Interviewer: What surface does this 79-residue minibinder cover on its target, a DUF1963 domain-containing protein from Xanthomonas campestris pv. translucens?

The target sequence is MPAADTLPFDPAHPRAMHFAVGEETIGRSDVHFAQALGQPLDAVAAAWAARHALPQDDVDEALYAALNRSGHKLGGYPEFTQQDPRKPQDAQVLLLQLDSDDAMMWGDSGIANFFIDPADLQRGDFSRVAYTWDCY

The starting binder is MKGFMIPIDRKTIKKGKDTYLEIILKAKPIDNPDEVYELKLIRKLSEESKEFIDYLFKGYAKNPNAGRVLKFTISDDLN

Folding the sequences together gives this model.
Amino acid sequence: MPAADTLPFDPAHPRAMHFAVGEETIGRSDVHFAQALGQPLDAVAAAWAARHALPQDDVDEALYAALNRSGHKLGGYPEFTQQDPRKPQDAQVLLLQLDSDDAMMWGDSGIANFFIDPADLQRGDFSRVAYTWDCY
Amino acid sequence: MKGFMIPIDRKTIKKGKDTYLEIILKAKPIDNPDEVYELKLIRKLSEESKEFIDYLFKGYAKNPNAGRVLKFTISDDLN
Repeated sequence: MPAADTLPFDPAHPRAMHFAVGEETIGRSDVHFAQALGQPLDAVAAAWAARHALPQDDVDEALYAALNRSGHKLGGYPEFTQQDPRKPQDAQVLLLQLDSDDAMMWGDSGIANFFIDPADLQRGDFSRVAYTWDCY
Repeated sequence: MKGFMIPIDRKTIKKGKDTYLEIILKAKPIDNPDEVYELKLIRKLSEESKEFIDYLFKGYAKNPNAGRVLKFTISDDLN
């Protein structure tokens, strides 16, 4: 964790959550991304650009945007400003992700992630949630 | 170097006729652990949303790779 922090939120009053239901696929920053994709991302991007006669930079930008997983959420896949601190063999999954916005700020526009073992989640046991955050 | 520890506590509570989902963040400065700062993130639940939230978390725990997600925004509008 970064060592010198201000409080990331204003504690003065409760804040409301406004949900949108969704599904998402694994993102580019997830520790399991390379295994899930099965080949280098730059190779996928190069093949797509060649097939469709598109500038390489445009394809790269679109893929990085499409594979980003930022924002506040419950479930889904994590995003990081630095890198995923999990190891590929860890069973923990994303419980809660908090991004930086008008309501909270994690250092320099950073992201906080809370990970949980699926067995603990199934039992409703939140006593062992793991917490991390990073910023630019 | 100094920082914050933020434990999480998720629960559903009743206030009168209404039911709420709360996510409670508690921050303790590393250099002053007797101070606790708390933020509550709150969602008032309807009957339909109670059923959906239960279904989401049960489904997610069984198969996290299915990619179920509740994205959200945060505001001061508690209605």

Designer: It covers a largely hydrophobic face that includes the target's Phe9, Met17, Phe19, Leu74, Leu96, Leu98 and Phe114. The binder's third and fourth strands also pair with the target's backbone. All structures and outcomes here come from computation, not measurement.

Interviewer: Is the interaction likely to be reinforced by L25Y?

Designer: No, it is likely undermined, and severely. The binder's Leu25, on its second strand, rests against the target's Phe9, Leu98 and Phe114. With tyrosine, the complex cannot be modelled reliably. This greasy site may need leucine's particular shape.

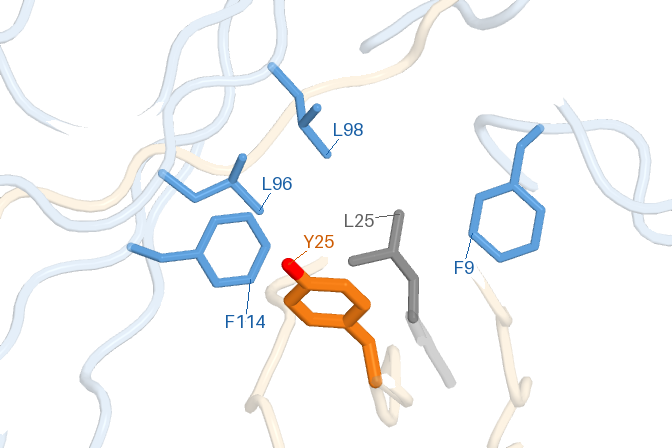
L25Y, overlaid on the earlier pose near the target's Phe9, Leu98 and Phe114, with the old side chain gray, the new one orange and target residues blue. The close-ups each come from a single predicted structure, whose polar contacts are dashed; the discussion ignores those that don't recur across predictions.

Interviewer: K40E with Y60N: good idea or bad idea?

Designer: Neither, really. Predicted binding holds steady. The binder's position 40 keeps its backbone hydrogen bond to the target's Arg15 despite the charge reversal. In a binder loop, Asn60 gives up tyrosine's packing and its hydrogen bonds to the target's Gly76 and Leu94 backbone. Those may be dispensable, unless the replacements offset each other.

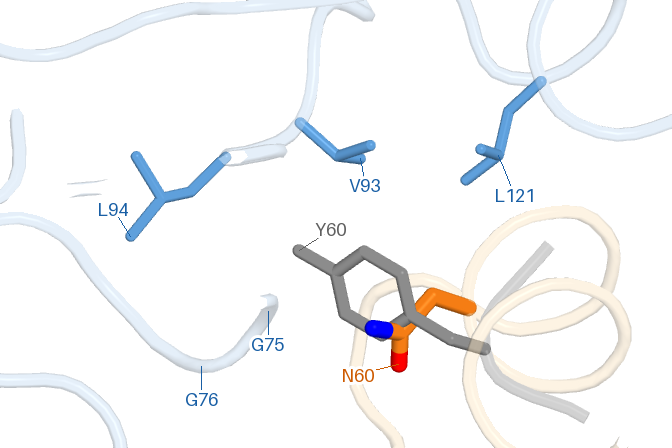
Y60N beside the target's Gly75, Gly76, Val93 and Leu94.

Interviewer: Does L25M improve binding, or is it a liability?

Designer: It's predicted to be a serious liability. Again, no dependable arrangement of the complex emerges. Methionine is hydrophobic but flexible and unbranched, so greasiness alone seems insufficient beside the target's Phe9 and Leu98.

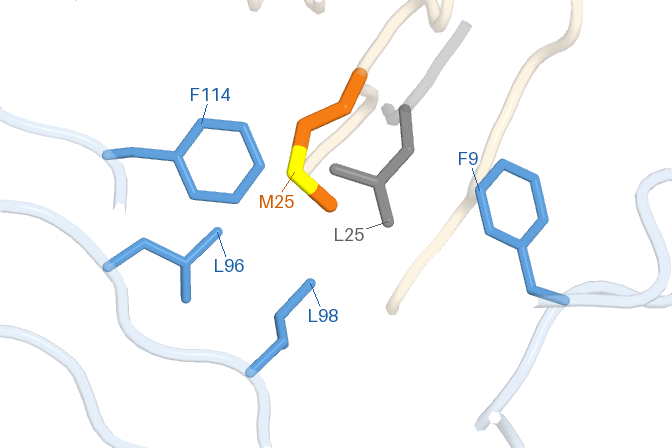
L25M among the target's Phe9, Leu96, Leu98 and Phe114.

Interviewer: How would you classify binding after I6L with I74W?

Designer: Decreased, in the prediction. The binder's Ile6 lies in a loop against the target's Trp106, Phe114 and Tyr131, while Ile74, on its fourth strand, meets the target's Arg15, His72 and Ala103. The variant's placement is uncertain. Tryptophan may be too bulky, but either replacement could be responsible.

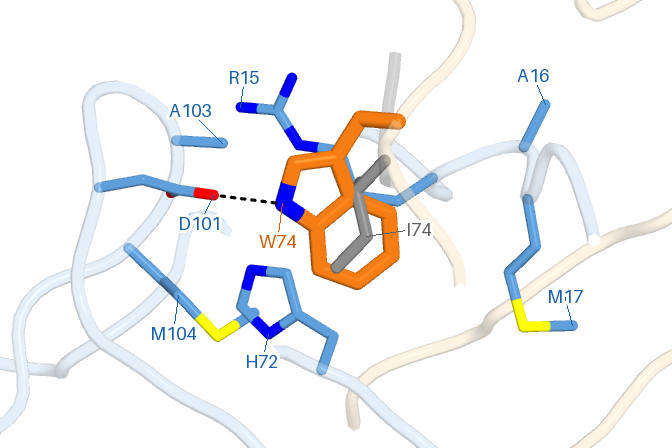
I74W near the target's Arg15, His72 and Ala103.

Interviewer: What's the likely effect of L39H with I74L?

Designer: Likely a gain in binding. On the binder's third strand, His39 preserves leucine's contact with the target's Phe9 and adds a hydrogen bond to the Asp10 backbone. The binder's Leu74 keeps isoleucine's partners and also reaches the target's Met17 and Met104, perhaps because it branches farther out. Either could help, and both enter the parent sequence.

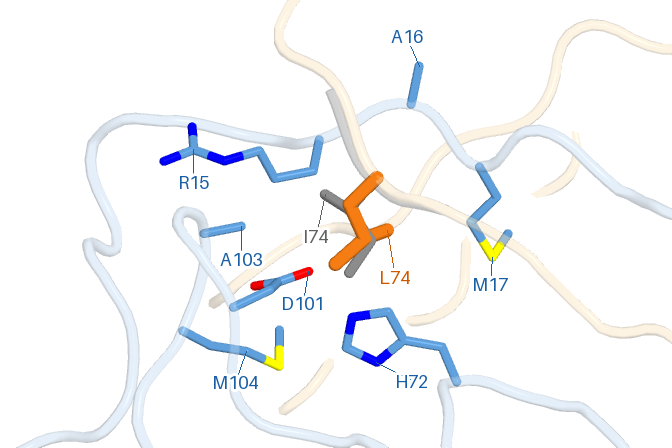
I74L with the target's Arg15, Met17, His72, Ala103 and Met104.

Interviewer: How does I6W alter the way the binder recognises the target?

Designer: Predicted recognition worsens sharply. Tryptophan loses isoleucine's hold on the target's Trp106, Phe114 and Tyr131, and the binder's Ala27 leaves the target's Phe9. The large ring probably cannot fit among those aromatics.

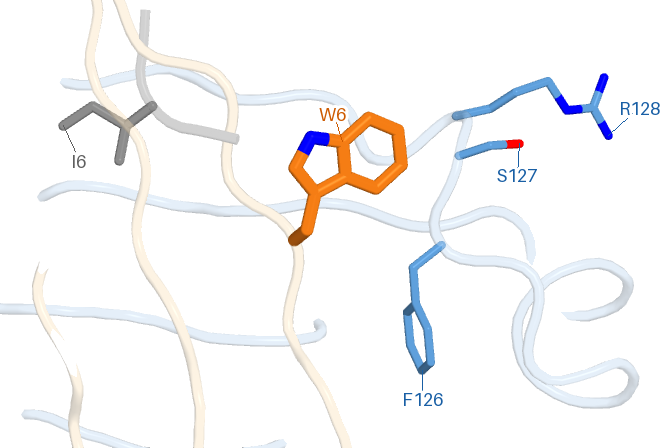
I6W, with the old binder overlaid on the new pose, near the target's Phe126, Ser127 and Arg128.

Interviewer: Is R43G likely to reinforce the interaction?

Designer: Yes, likely reinforced, and greatly. Arg43, on the binder's third strand, lies against the target's Met17 and Phe19 and hydrogen-bonds to the Met17 backbone. Glycine only grazes them, but the binder's Leu45 now reaches the target's Phe19. Removing a long, charged side chain may let this hydrophobic patch close up. Gly43 joins the parent sequence.

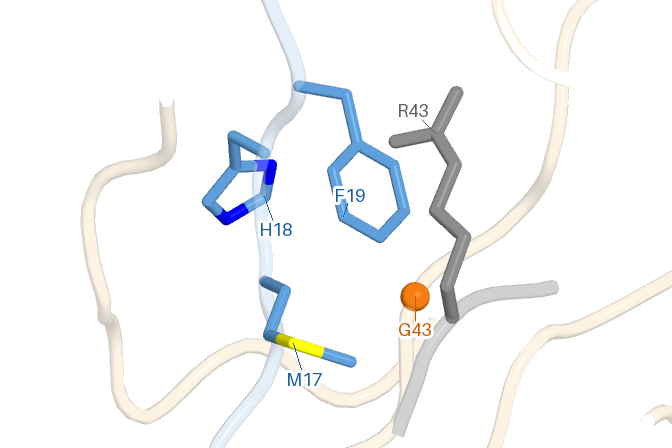
R43G beside the target's Met17, His18 and Phe19.

Interviewer: Is Y37V with F72Q a good idea or a bad one?

Designer: A bad one; predicted binding drops. On the binder's third strand, Val37 still touches the target's Pro11 but loses Leu7. On its fourth, Gln72 keeps the backbone bond to the target's His72 but loses phenylalanine's contacts with Met17, Leu96 and Leu98. Both shed hydrophobic contact, so both may contribute.

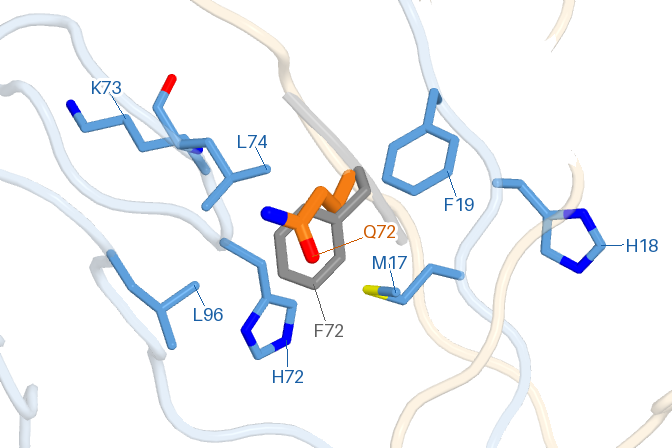
F72Q among the target's Met17, Phe19, His72 and Leu96.

Interviewer: Are G43F and D77E together an improvement or a liability?

Designer: A major liability, as modelled. The binder's Phe43 gains contact with the target's Met17 and Phe19, but its Leu21 loses both, suggesting that the ring crowds out a neighbor. The binder's loop position 77 only skims the target with either acid, though its share isn't isolated.

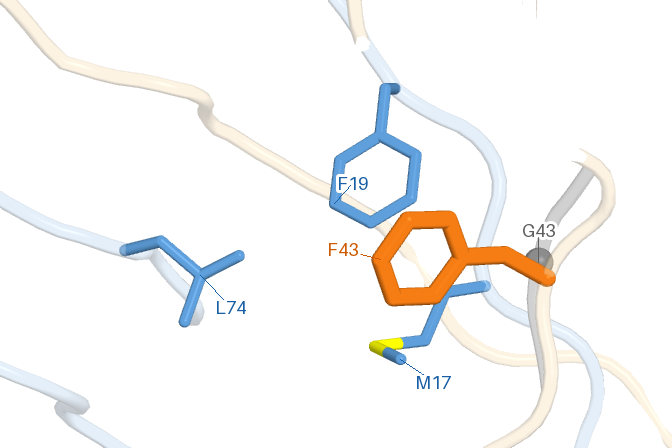
G43F with the target's Met17, Phe19 and Leu74.

Interviewer: With M1G and Y60R, is binding increased, decreased or unchanged?

Designer: Increased, by prediction. Neither new residue holds a lasting contact, so the binder loses Tyr60's packing and its hydrogen bond to the target's Leu94 backbone. However, Leu56 and Phe57 in the binder's helix gain the target's Leu95, and Leu56 also reaches the target's Leu121. The helix may sit better, though I can't credit either replacement alone. Both pass into the parent sequence.

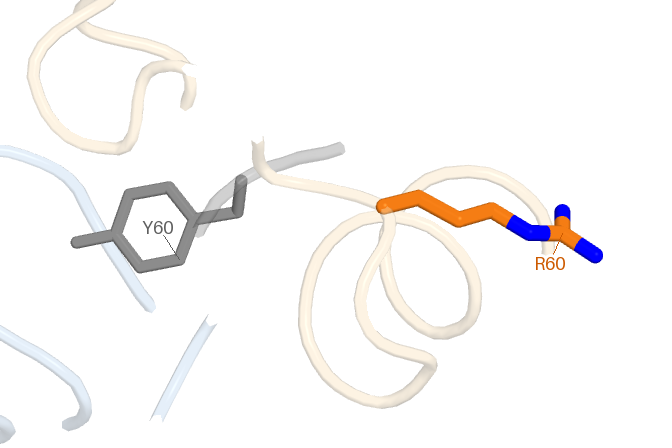
Y60R, with the old binder overlaid on the new pose and no target residue near enough to draw.

Interviewer: What are K40Q and S49N likely to do?

Designer: Likely a loss in binding. The binder's Gln40 keeps the backbone bond to the target's Arg15, and Asn49 in its helix, like serine, only brushes the target's Phe19 and Val21. These contacts don't explain the decline, although the binder's Phe52 and Leu56 lose the target's Leu74 and Leu95, respectively.

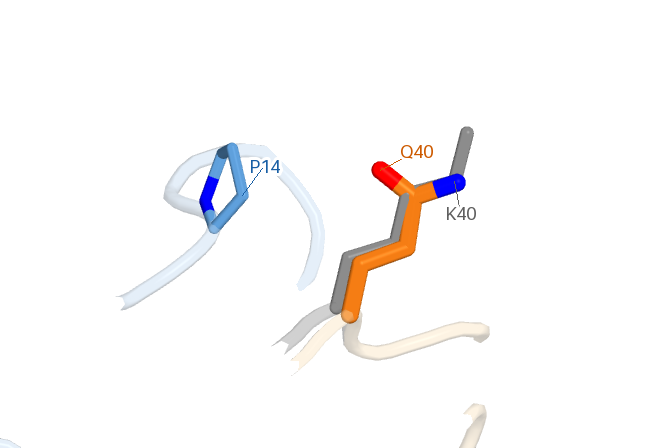
K40Q near the target's Pro14.

Interviewer: How does recognition change with I8V and S49Q?

Designer: It worsens greatly in the model. Val8, on the binder's first strand, still meets the target's Phe114, and the binder's Gln49 gains a hydrogen bond to the target's Phe19 backbone. Yet the binder's helix loses contacts with the target's Leu74, Leu95 and Leu121. Glutamine may displace the helix, or the shorter valine may underfill its site.

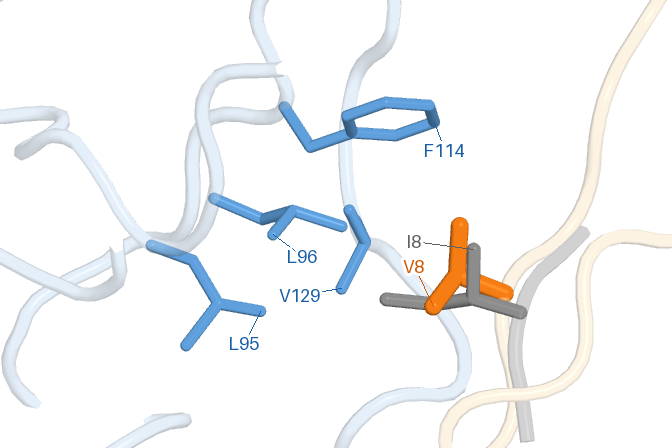
I8V with the target's Leu95, Leu96, Phe114 and Val129.

Interviewer: Are F4Y and S49Q likely to reinforce the interaction?

Designer: No, they likely undermine it. In the binder's opening loop, Tyr4 keeps phenylalanine's contacts with the target's Thr6 and Leu7. The binder's Gln49 makes the same hydrogen bond, and again its Phe52 and Leu56 lose the target's Leu74 and Leu95. That repetition hints that enlarging position 49 disturbs the helix.

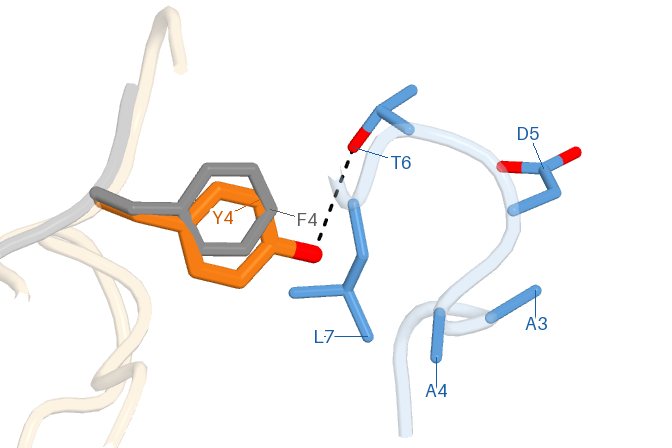
F4Y beside the target's Asp5, Thr6 and Leu7.

Interviewer: And F4Y with F57Y, good idea or bad?

Designer: Bad; binding is expected to drop. The binder's Tyr4 again preserves its contacts. Its Tyr57 stays against the target's Phe126 but trades Leu95 for Leu121, while the binder's Leu56 loses the target's Leu74 and Leu95. A hydroxyl may suit this hydrophobic helix face poorly.

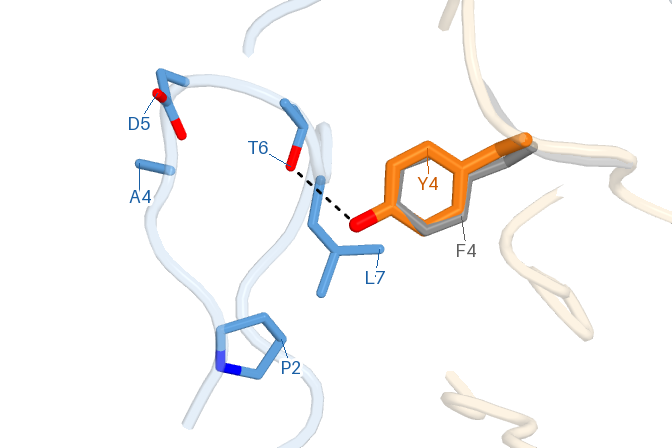
F4Y near the target's Pro2, Thr6 and Leu7.

Interviewer: Do I42W and R68T improve binding, or are they a liability?

Designer: They're a heavy predicted liability. The binder's Trp42 retains the backbone bonds to the target's Arg15 and Met17, but Thr68, on its fourth strand, loses the one to the target's Gly76. Weakened strand pairing is a plausible cause, as is tryptophan's bulk.

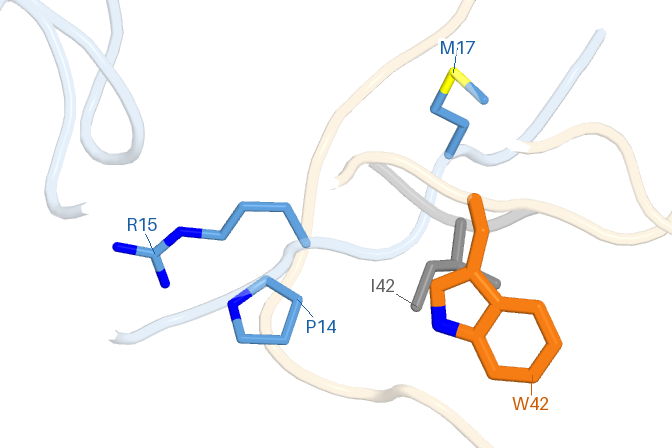
I42W alongside the target's Pro14, Arg15 and Met17.

Interviewer: How would you classify the effect of P64E with L74K?

Designer: Decreased binding, as computed. In a binder loop, Glu64 gives up proline's contacts with the target's Val93, Pro118 and Leu121. The binder's Lys74 forms a salt bridge with the target's Asp102 but abandons leucine's partners, including Met17 and Met104. The charge pair apparently cannot repay the combined loss of packing.

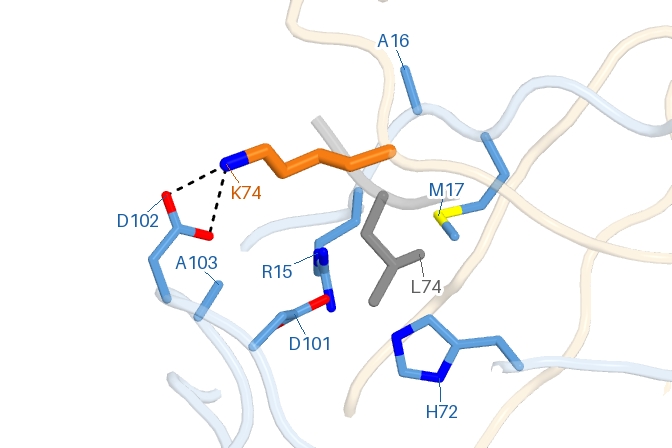
L74K with the target's Arg15, Met17, His72 and Asp102.

Interviewer: What's the likely effect of F4Y with A66S?

Designer: Likely no real change. The binder's Tyr4 keeps the target's Leu7 and exchanges the Thr6 contact for a hydrogen bond to the Asp5 backbone. Ser66, in a binder loop, just grazes the target's Tyr77. Tyr4 thus looks tolerable, which casts suspicion on its earlier partners without proving them responsible.

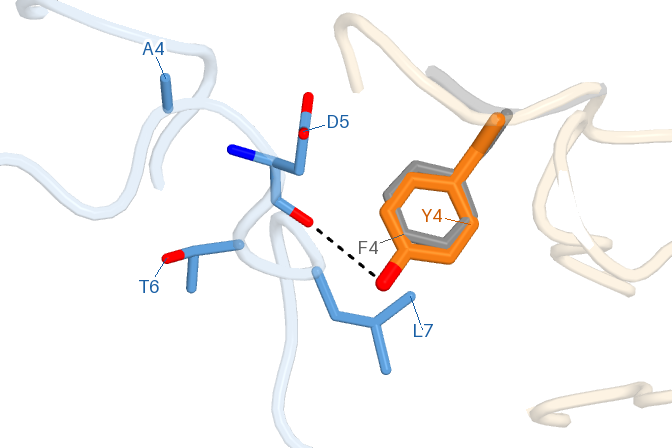
F4Y next to the target's Asp5, Thr6 and Leu7.

Interviewer: How do G43V and L74S alter recognition?

Designer: It is predicted to worsen drastically. The binder's Val43 touches the target's Phe19, but its Leu21 loses the target's Met17 and Phe19, as happens with Phe43. The binder's small, polar Ser74 keeps none of leucine's contacts. Crowding at one site and a vacancy at the other could both matter.

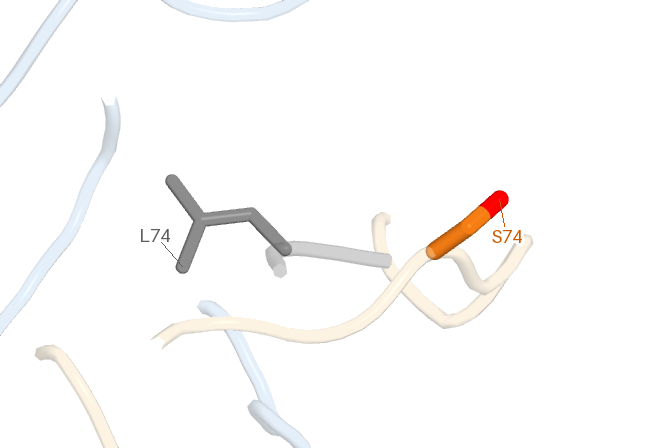
L74S, with the old binder overlaid on the new pose and no target residue close enough to show.

Interviewer: Which design comes out best?

Designer: The one carrying M1G, L39H, R43G, Y60R and I74L. It is predicted to bind far better than the start, with a confidently modelled interface.

Its sequence is GKGFMIPIDRKTIKKGKDTYLEIILKAKPIDNPDEVYEHKLIGKLSEESKEFIDYLFKGRAKNPNAGRVLKFTLSDDLN

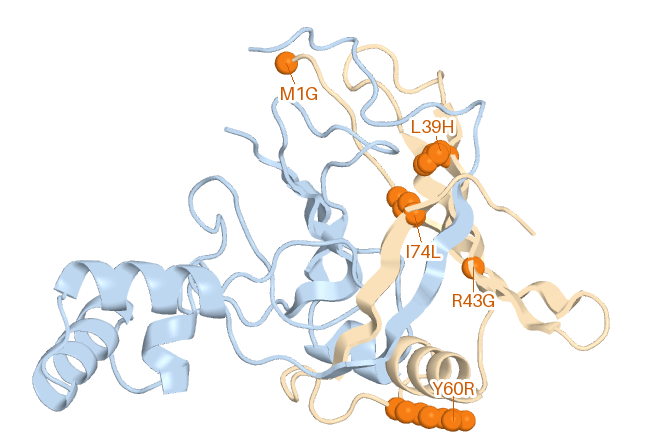
The final complex, with the target pale blue, the binder pale orange and side chains that differ from the start as orange spheres.

Interviewer: So what does this target want from a binder?

Designer: The predictions favor paired strands supported by well-fitted hydrophobic side chains. The binder's positions 40 and 42 and its fourth strand supply backbone hydrogen bonds. Its Ile6 suits the target's aromatic cluster, and its Leu25 suits the site by the target's Phe9 and Leu98. The binder's Leu21, Phe72 and Leu74 surround the target's Met17, while its Phe52, Leu56 and Phe57 give the helix a greasy face. Glycine is favored at binder position 43, apparently to leave room. Binder position 39 accommodates a hydrogen-bonding histidine, and position 60 needs no aromatic ring.

The predictions argue against tryptophan at binder position 6 and tyrosine or methionine at 25. Less certainly, since those replacements come in pairs, they disfavor larger residues at 43 and 49, polar ones at 72 and 74, and new hydrogen bonds or salt bridges that come at the cost of hydrophobic packing.